A methionine on an exposed strand marked the center of the binding site on the target, an Lrp/AsnC family transcriptional regulator from Actinomycetota. An 89-residue minibinder was modelled against this site. All structures and outcomes described here were computed, and none was measured experimentally.

Target sequence: MSMPVAELDATDRQILDLLIEDGRRSVREIADLVGLSPSPVRRRIERLENQGVIVGYTAVVDESRLGNTFEAFAELRFAGNTEVSEITASAKDIPEVIAIYTVAGDPDAIVHFKVSNLRHLHSLIDLIRRDGHVIGTKTLMVLDSWQRGTPSP

Starting binder: SRARLRAAFDRFSADVQRVLREHAENASPDQQRRVGAIAQILLRRAASGKQSSFTVYVDLDALTDAGLDAVRRLFALFKEHQREARRLQ

The predicted pose of the binder on its target:
């Protein structure tokens, strides 16, 4: 069940941009920047949250400071009529799994891992395969990357 | 300068060869080939001077524990080299 596209005015977009840049901005700071008082800004933010346009706020963490120095993508190939939801349900309980992508074509899915060592990565991939739904894997180790908005190490 | 970058690459290459020799002491010919293939990919990438996104395919099922450790060491050496090369540019 998808949510309809939200109708956002120019002020809503300005507020969103400021929060995307820095989610810890206060209502007062945002109000000053958009030329409004705090009360209407607070109401707009609450509406954006209630409508699901703002899904949440989170910290961005340098995983290498936590010992997770390896990043990998595992390509998964599924058996028969395997539903992706069956694979994602078990993988969501594995904290080293950052994301799972359903891909059109080959492979069937891609899992993004951040881990502390290669043996652990191998064991996690084995855990995912244990269900018998995954009939093949191909692991790509990330040795250098660039990402918009994330500081390089 | 080009001289400093070449010296850094020569050191990296020597370190790679050392890891390969140490691994080979107790590794089957198949394991030597698998780890060696990864080393060659890293050497070619370092020689190119490219600093863009880079991934390496690793068949985790095919490597012994010793092979995985060798690959870990190669990756560490490569990442250190790329950091040094970036600094020298």
């Amino acid at each position: 069940m998808s949510m309809p596209v939200a109708e956002l005015d120019a002020t809503d977009r300005q507020i969103l941009d400021l929060l995307i840049e820095d989610g810890r901005r206060s209502v007062r700071e945002i109000a000053d920047l958009v030329g409004l008082s705090p009360s209407p800004v607070r109401r707009r933010i609450e509406r954006l949250e209630n409508q699901g346009v703002i899904v949440g706020y989170t910290a961005v963490v340098d995983e290498s400071r936590l010992g997770n120095t390896f990043e990998a993508f595992a390509e998964l190939r599924f058996a028969g009529n395997t539903e992706v939801s069956e694979i994602t349900a078990s993988a969501k309980d594995i904290p080293e799994v950052i994301a799972i992508y359903t891909v059109a074509g080959d492979p069937d899915a891609i899992v993004h891992f951040k881990v502390s060592n290669l043996r652990h990565l191998h064991s996690l991939i084995d855990l995912i395969r244990r269900d018998g739904h995954v009939i093949g894997t191909k692991t790509l180790m990330v040795l250098d990357s660039w990402q918009r908005g994330t500081p390089s190490p | 300068s080009r001289a400093r970058l070449r010296a850094a690459f020569d050191r990296f290459s020597a370190d790679v060869q050392r890891v390969l020799r140490e691994h080979a002491e107790n590794a089957s010919p198949d394991q030597q080939r698998r780890v060696g293939a990864i080393a060659q990919i890293l050497l070619r990438r370092a020689a190119s001077g490219k600093q863009s996104s880079f991934t390496v395919y690793v068949d985790l099922d095919a490597l012994t524990d010793a092979g995985l450790d060798a690959v870990r060491r190669l990756f560490a050496l490569f990442k250190e080299h790329q950091r040094e090369a970036r600094r020298l540019q």

The binder's strand paired with the target strand around that methionine, M141, while the following loop and third helix reached toward the target helix bearing R119 and H122. Each step edited the current lead, initially the starting binder, and edits were carried forward only where stated.

Step 1 made A3->D/I38->L/V58->F. Only V58 had steady contacts, pairing with the backbone of target T139 and resting against M141. The variant ranked lower and could not be placed reliably on the target. Crowding by phenylalanine was a plausible cause, although the other edits may have affected the fold.

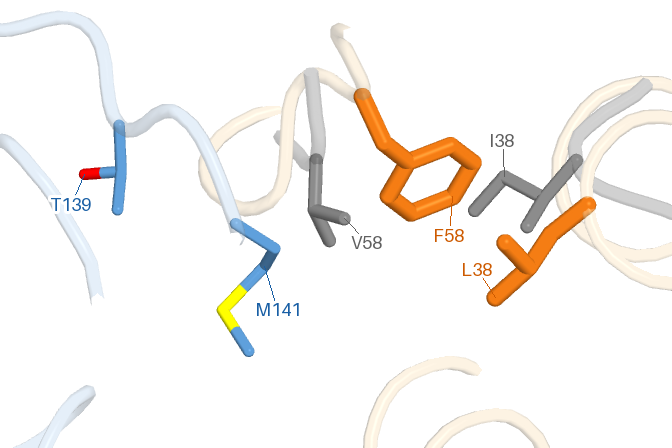
V58->F and I38->L are shown with target T139 and M141, with old side chains gray, new ones orange and target residues blue. Only one of the repeated predictions is pictured each time, with dashes for its possible hydrogen bonds; some don't hold up in repeat predictions, and the text doesn't count them.

Step 2 combined H23->F/S53->P/D65->P. H23 had no steady partner, S53 grazed target D144, S145 and W146, and D65 formed a salt bridge with target R119. The set was predicted to be harmless. P53 settled against target S145, and binder P65 and L68 against R119, perhaps offsetting the lost salt bridge.

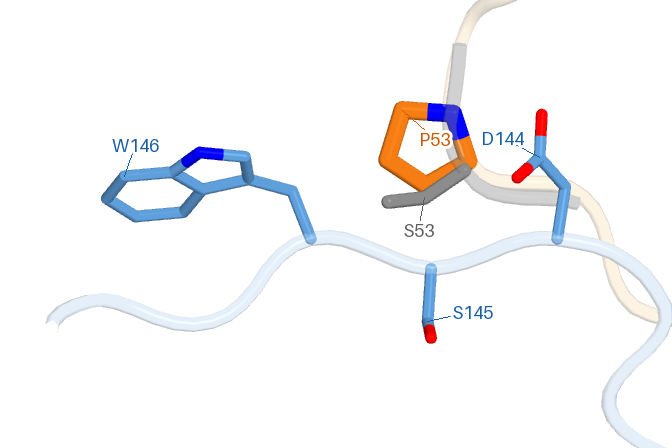
S53->P is shown beside target D144, S145 and W146.

Step 3 introduced Q51->N/V56->D/Y57->E/V58->H. Q51 brushed target D144, Y57 lay against K138, and the valines paired with the target strand while covering L143 and M141. The calculation disfavored this variant, and no dependable binding geometry emerged. Polar replacements for the valines probably suited that hydrophobic surface poorly.

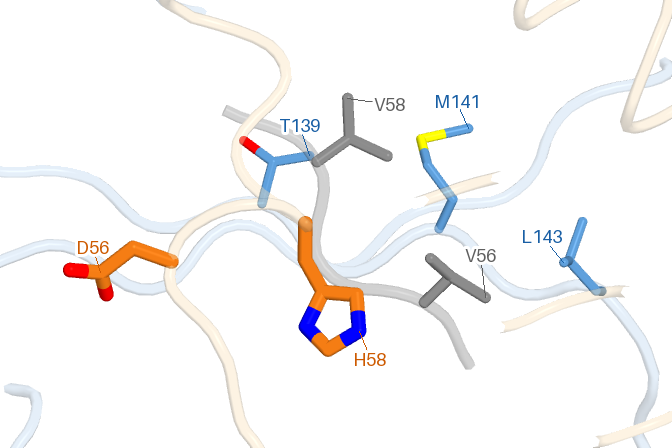
V56->D and V58->H are overlaid on the current lead's pose, near target T139, M141 and L143.

Step 4 tested F54->D/L60->R/D61->E/D65->L. F54 paired with the target strand and covered L143, while L60 nestled among target L121, H122 and T139. D61 engaged target H122 and R129, and D65 engaged R119. These edits were predicted to destabilize the complex greatly. The pose became uncertain, possibly because charges had replaced hydrophobic side chains at the interface.

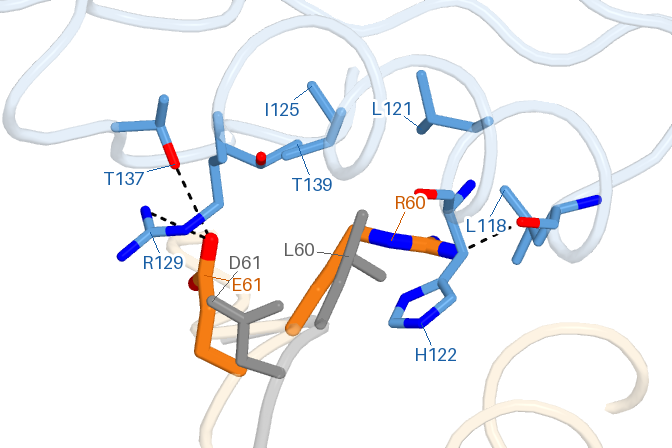
L60->R and D61->E appear with target residues including L121, H122, R129 and T139.

Step 5 altered the third helix with L68->Y/F75->Y/K79->R/R86->M. L68 skimmed target L118, F75 covered M141 and L143, K79 hydrogen-bonded to the T69 backbone, and R86 formed a salt bridge with D144. The combination was predicted to be harmful. New contacts could not be assigned, but burying a hydroxyl or losing the salt bridge may have contributed.

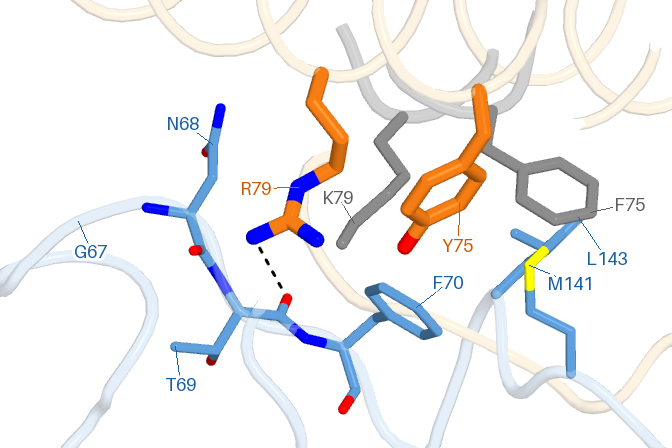
F75->Y and K79->R are drawn near target T69, F70, M141 and L143.

Step 6 paired L60->S/F75->M, changing the leucine beside target L121 and H122 and the ring over target M141 and L143. The variant ranked far lower, with no trustworthy pose. Serine was probably too small and polar to replace leucine, though the two edits were not separated here.

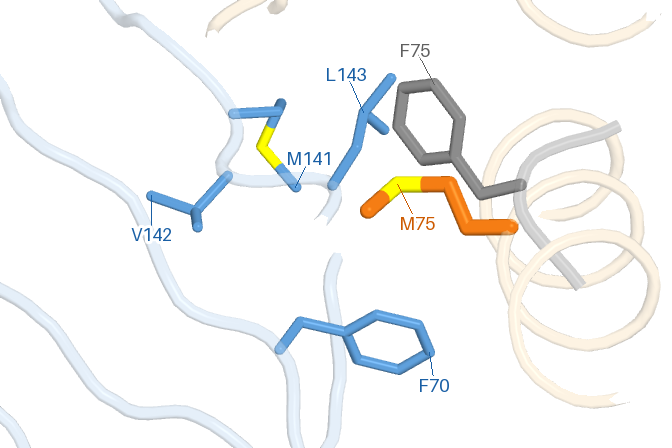
F75->M is shown with target F70, M141, V142 and L143.

Step 7 applied D15->R/K50->G/T55->V/G67->S. Of these residues, only T55 consistently touched the target, at M141 and V142. The ranking was essentially unchanged. V55 additionally reached target L140, and binder D65 packed against R119, without evident benefit. Valine, branched like threonine, presumably preserved the strand's shape.

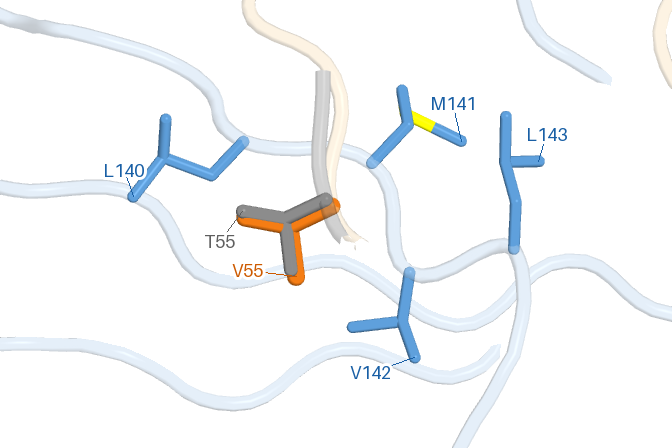
T55->V appears alongside target L140 through L143.

Step 8 made F75->L/F78->L/R86->V. Both phenylalanines contacted target L143, F75 also met M141, and R86 paired with target D144. The variant was disfavored by the calculation, and its placement was unresolved. Smaller side chains may have left gaps around L143, and valine could not maintain the salt bridge.

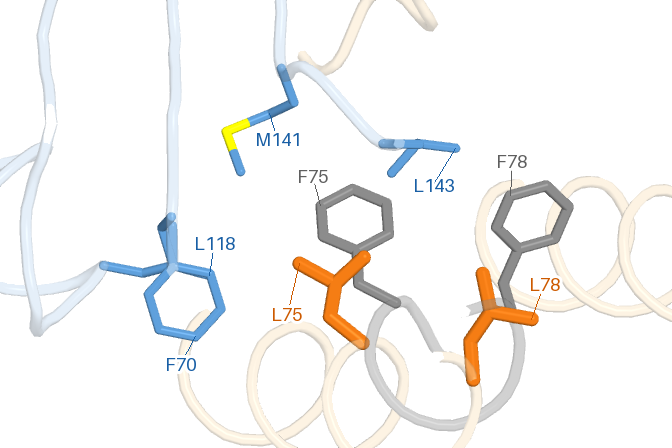
F75->L and F78->L are shown with target F70, L118, M141 and L143.

Step 9 combined F54->N/Y57->K/D61->T/R72->F. F54 lay on target L143, Y57 on K138, and D61 bonded to H122 and R129, while R72 only grazed target F70 and L118. Together the edits were predicted to be neutral. N54 kept its backbone bond to L143 but lost that to D144, and T61 merely rested against R129. K57 added target L140, and F72 spread over F70 and S116 through L118, so new packing may have balanced the lost polar bonds.

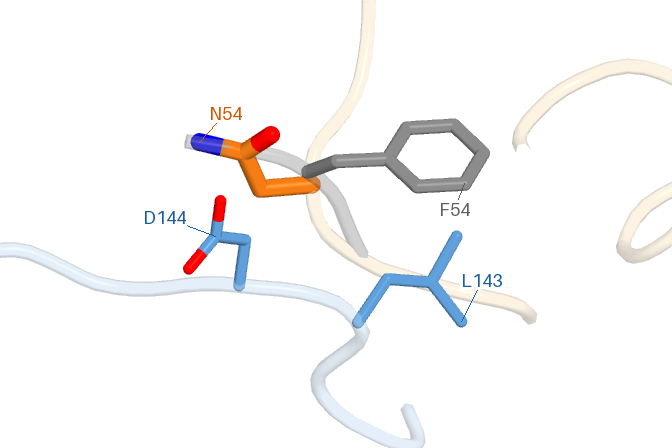
F54->N is drawn beside target L143 and D144.

Step 10 introduced L42->V/Y57->E/L60->T. L42 lightly touched target L143, Y57 met K138, and L60 sat among L121, H122 and T139. This set was predicted to destabilize the complex and yielded no reliable pose. As with serine, a short polar residue at binder position 60 was a reasonable suspect.

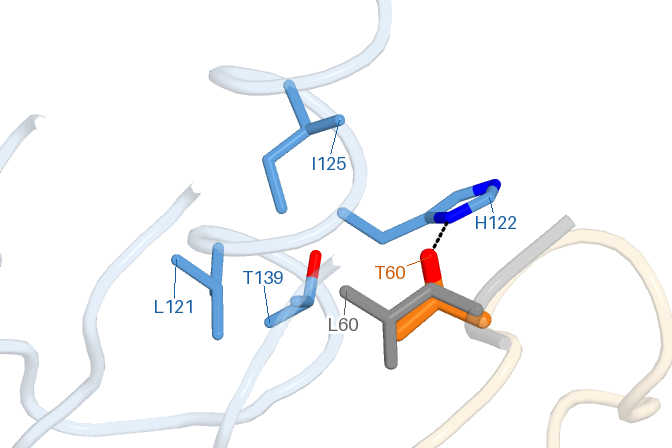
L60->T appears among target L121, H122, I125 and T139.

Step 11 tested V56->L/Y57->W/V58->E, in the stretch running along target K138, T139, M141 and L143. The result ranked below the current lead. Its contacts remained undetermined, but glutamate may have been costly beside the hydrophobic M141.

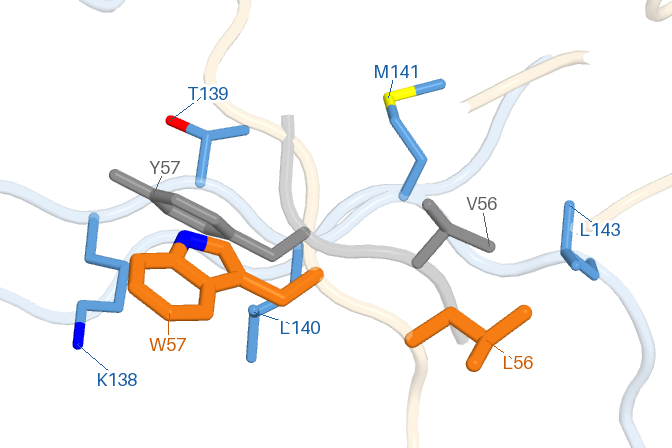
Y57->W and V56->L are shown with target K138 through M141 and L143.

Step 12 made S52->G/S53->P in the loop preceding the binder's strand. Both serines brushed target D144, and S53 also skimmed S145 and W146. The calculation strongly favored the pair, and this variant became the current lead. G52 formed a backbone hydrogen bond to D144, while P53 lay against S145 and W146. Because proline had brought no net gain in step 2, glycine's flexibility, alone or beside the rigid proline, probably let the loop fit more closely.

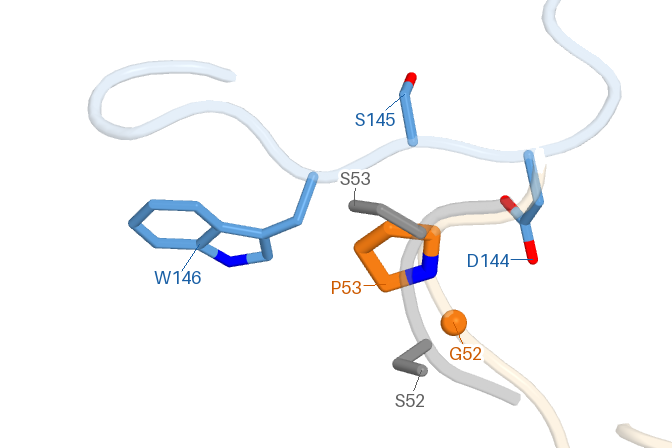
S52->G and S53->P are drawn with target D144, S145 and W146.

Step 13 applied Y57->E/D65->N/V71->A/F75->M. In the current lead, Y57 touched target K138, D65 formed a salt bridge with R119, V71 met L118, and F75 covered F70, M141 and L143. The edits were predicted to be helpful and were all carried forward. E57 contacted target K138 and L140, while N65 stayed against R119 without the salt bridge. A71 largely withdrew from L118, which binder M75 and L68 now reached. Flexible methionine packing and a negative charge near K138 may both have helped. Y57->E and F75->M had appeared in lower-ranked variants, suggesting that their companions or context mattered there.

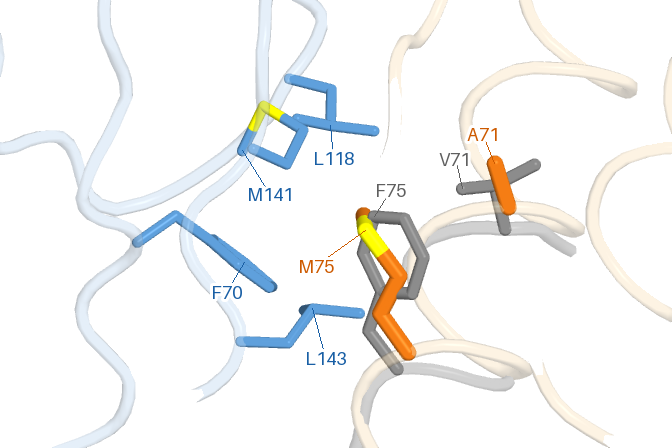
F75->M and V71->A appear with target F70, L118, M141 and L143.

Step 14 combined T55->V/T64->D/M75->F/K79->R. T55 touched target M141 and V142, T64 had no steady partner, M75 occupied the patch around target F70, and K79 leaned on L143. The variant ranked about level with the current lead. V55 retained only V142, F75 kept methionine's partners, and R79 contacted F70 and bonded to the target T69 backbone. Binder D69 also gained a salt bridge with R119. Either hydrophobic residue thus seemed acceptable at position 75.

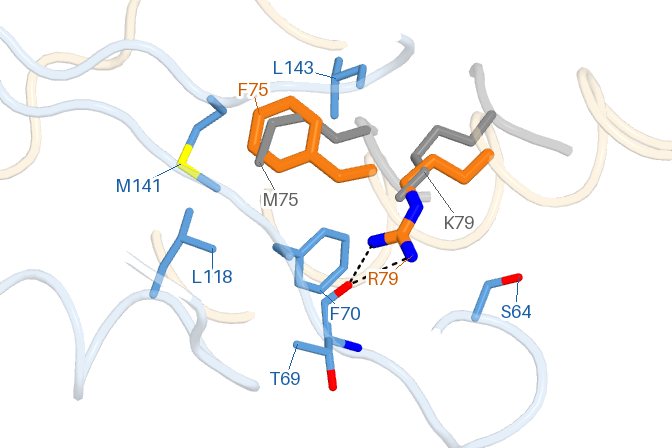
M75->F and K79->R are shown near target T69, F70, L118, M141 and L143.

Step 15 introduced D15->R/T55->V/R72->T. D15 lacked steady target contact, T55 lay on target M141 and V142, and R72 rested on F70. The set was predicted to stabilize the complex and was retained. V55 contacted target L140 and V142, while T72 met F70 and N117 and hydrogen-bonded to the L118 backbone. R15 gained no partner. Since the other two edits had belonged to a neutral set in step 7, threonine's new bond was the likeliest explanation, though it was not tested alone.

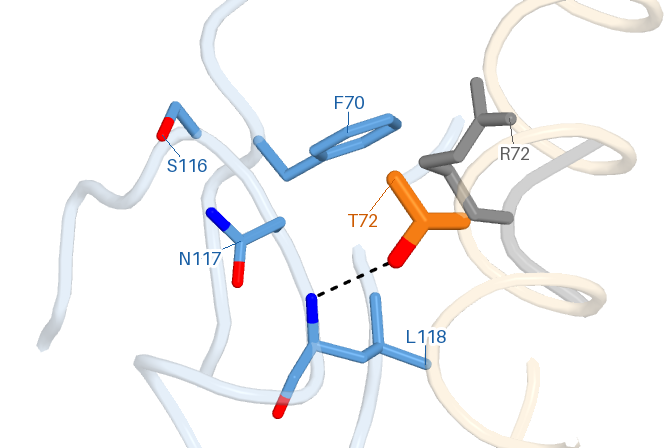
R72->T is drawn with target F70, S116, N117 and L118.

The step 15 variant was the best overall and ranked far higher than the start. It carried D15->R/S52->G/S53->P/T55->V/Y57->E/D65->N/V71->A/R72->T/F75->M, and its interface was predicted with confidence.

Final binder: SRARLRAAFDRFSARVQRVLREHAENASPDQQRRVGAIAQILLRRAASGKQGPFVVEVDLDALTNAGLDAATRLMALFKEHQREARRLQ

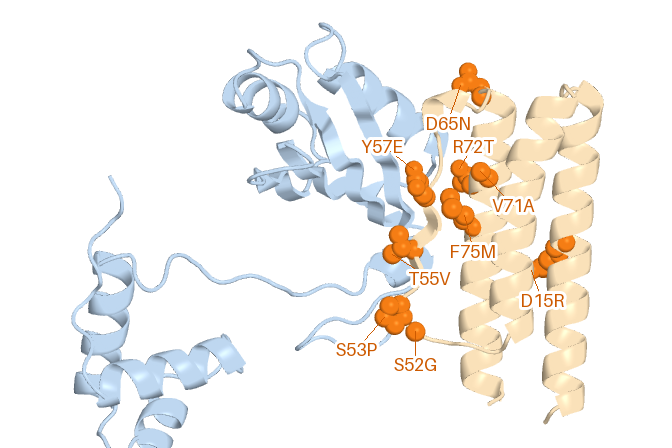
The final complex is shown with the target pale blue, the binder pale orange and side chains differing from the start as orange spheres.

Overall, the predictions favored a binder whose F54, V56 and V58 paired with the target backbone between T139 and D144, preceded by a glycine-proline loop at positions 52 and 53. They favored hydrophobic side chains at binder positions 56, 58, 75 and 78 over target M141 and L143, and leucine at 60 against the target helix. Around this core, the best design placed a small hydrogen-bonding residue at 72 and complementary charges at the rim: binder E57, D61, D69 and R86 faced target K138, R129, R119 and D144, respectively. Binder positions 55, 57 and 65 tolerated some variety. The changes to avoid, inferred from combined edits, were polar or charged residues at 56, 58 and 60, a bulky ring at 58, and shrinking both 75 and 78 while removing the arginine at 86.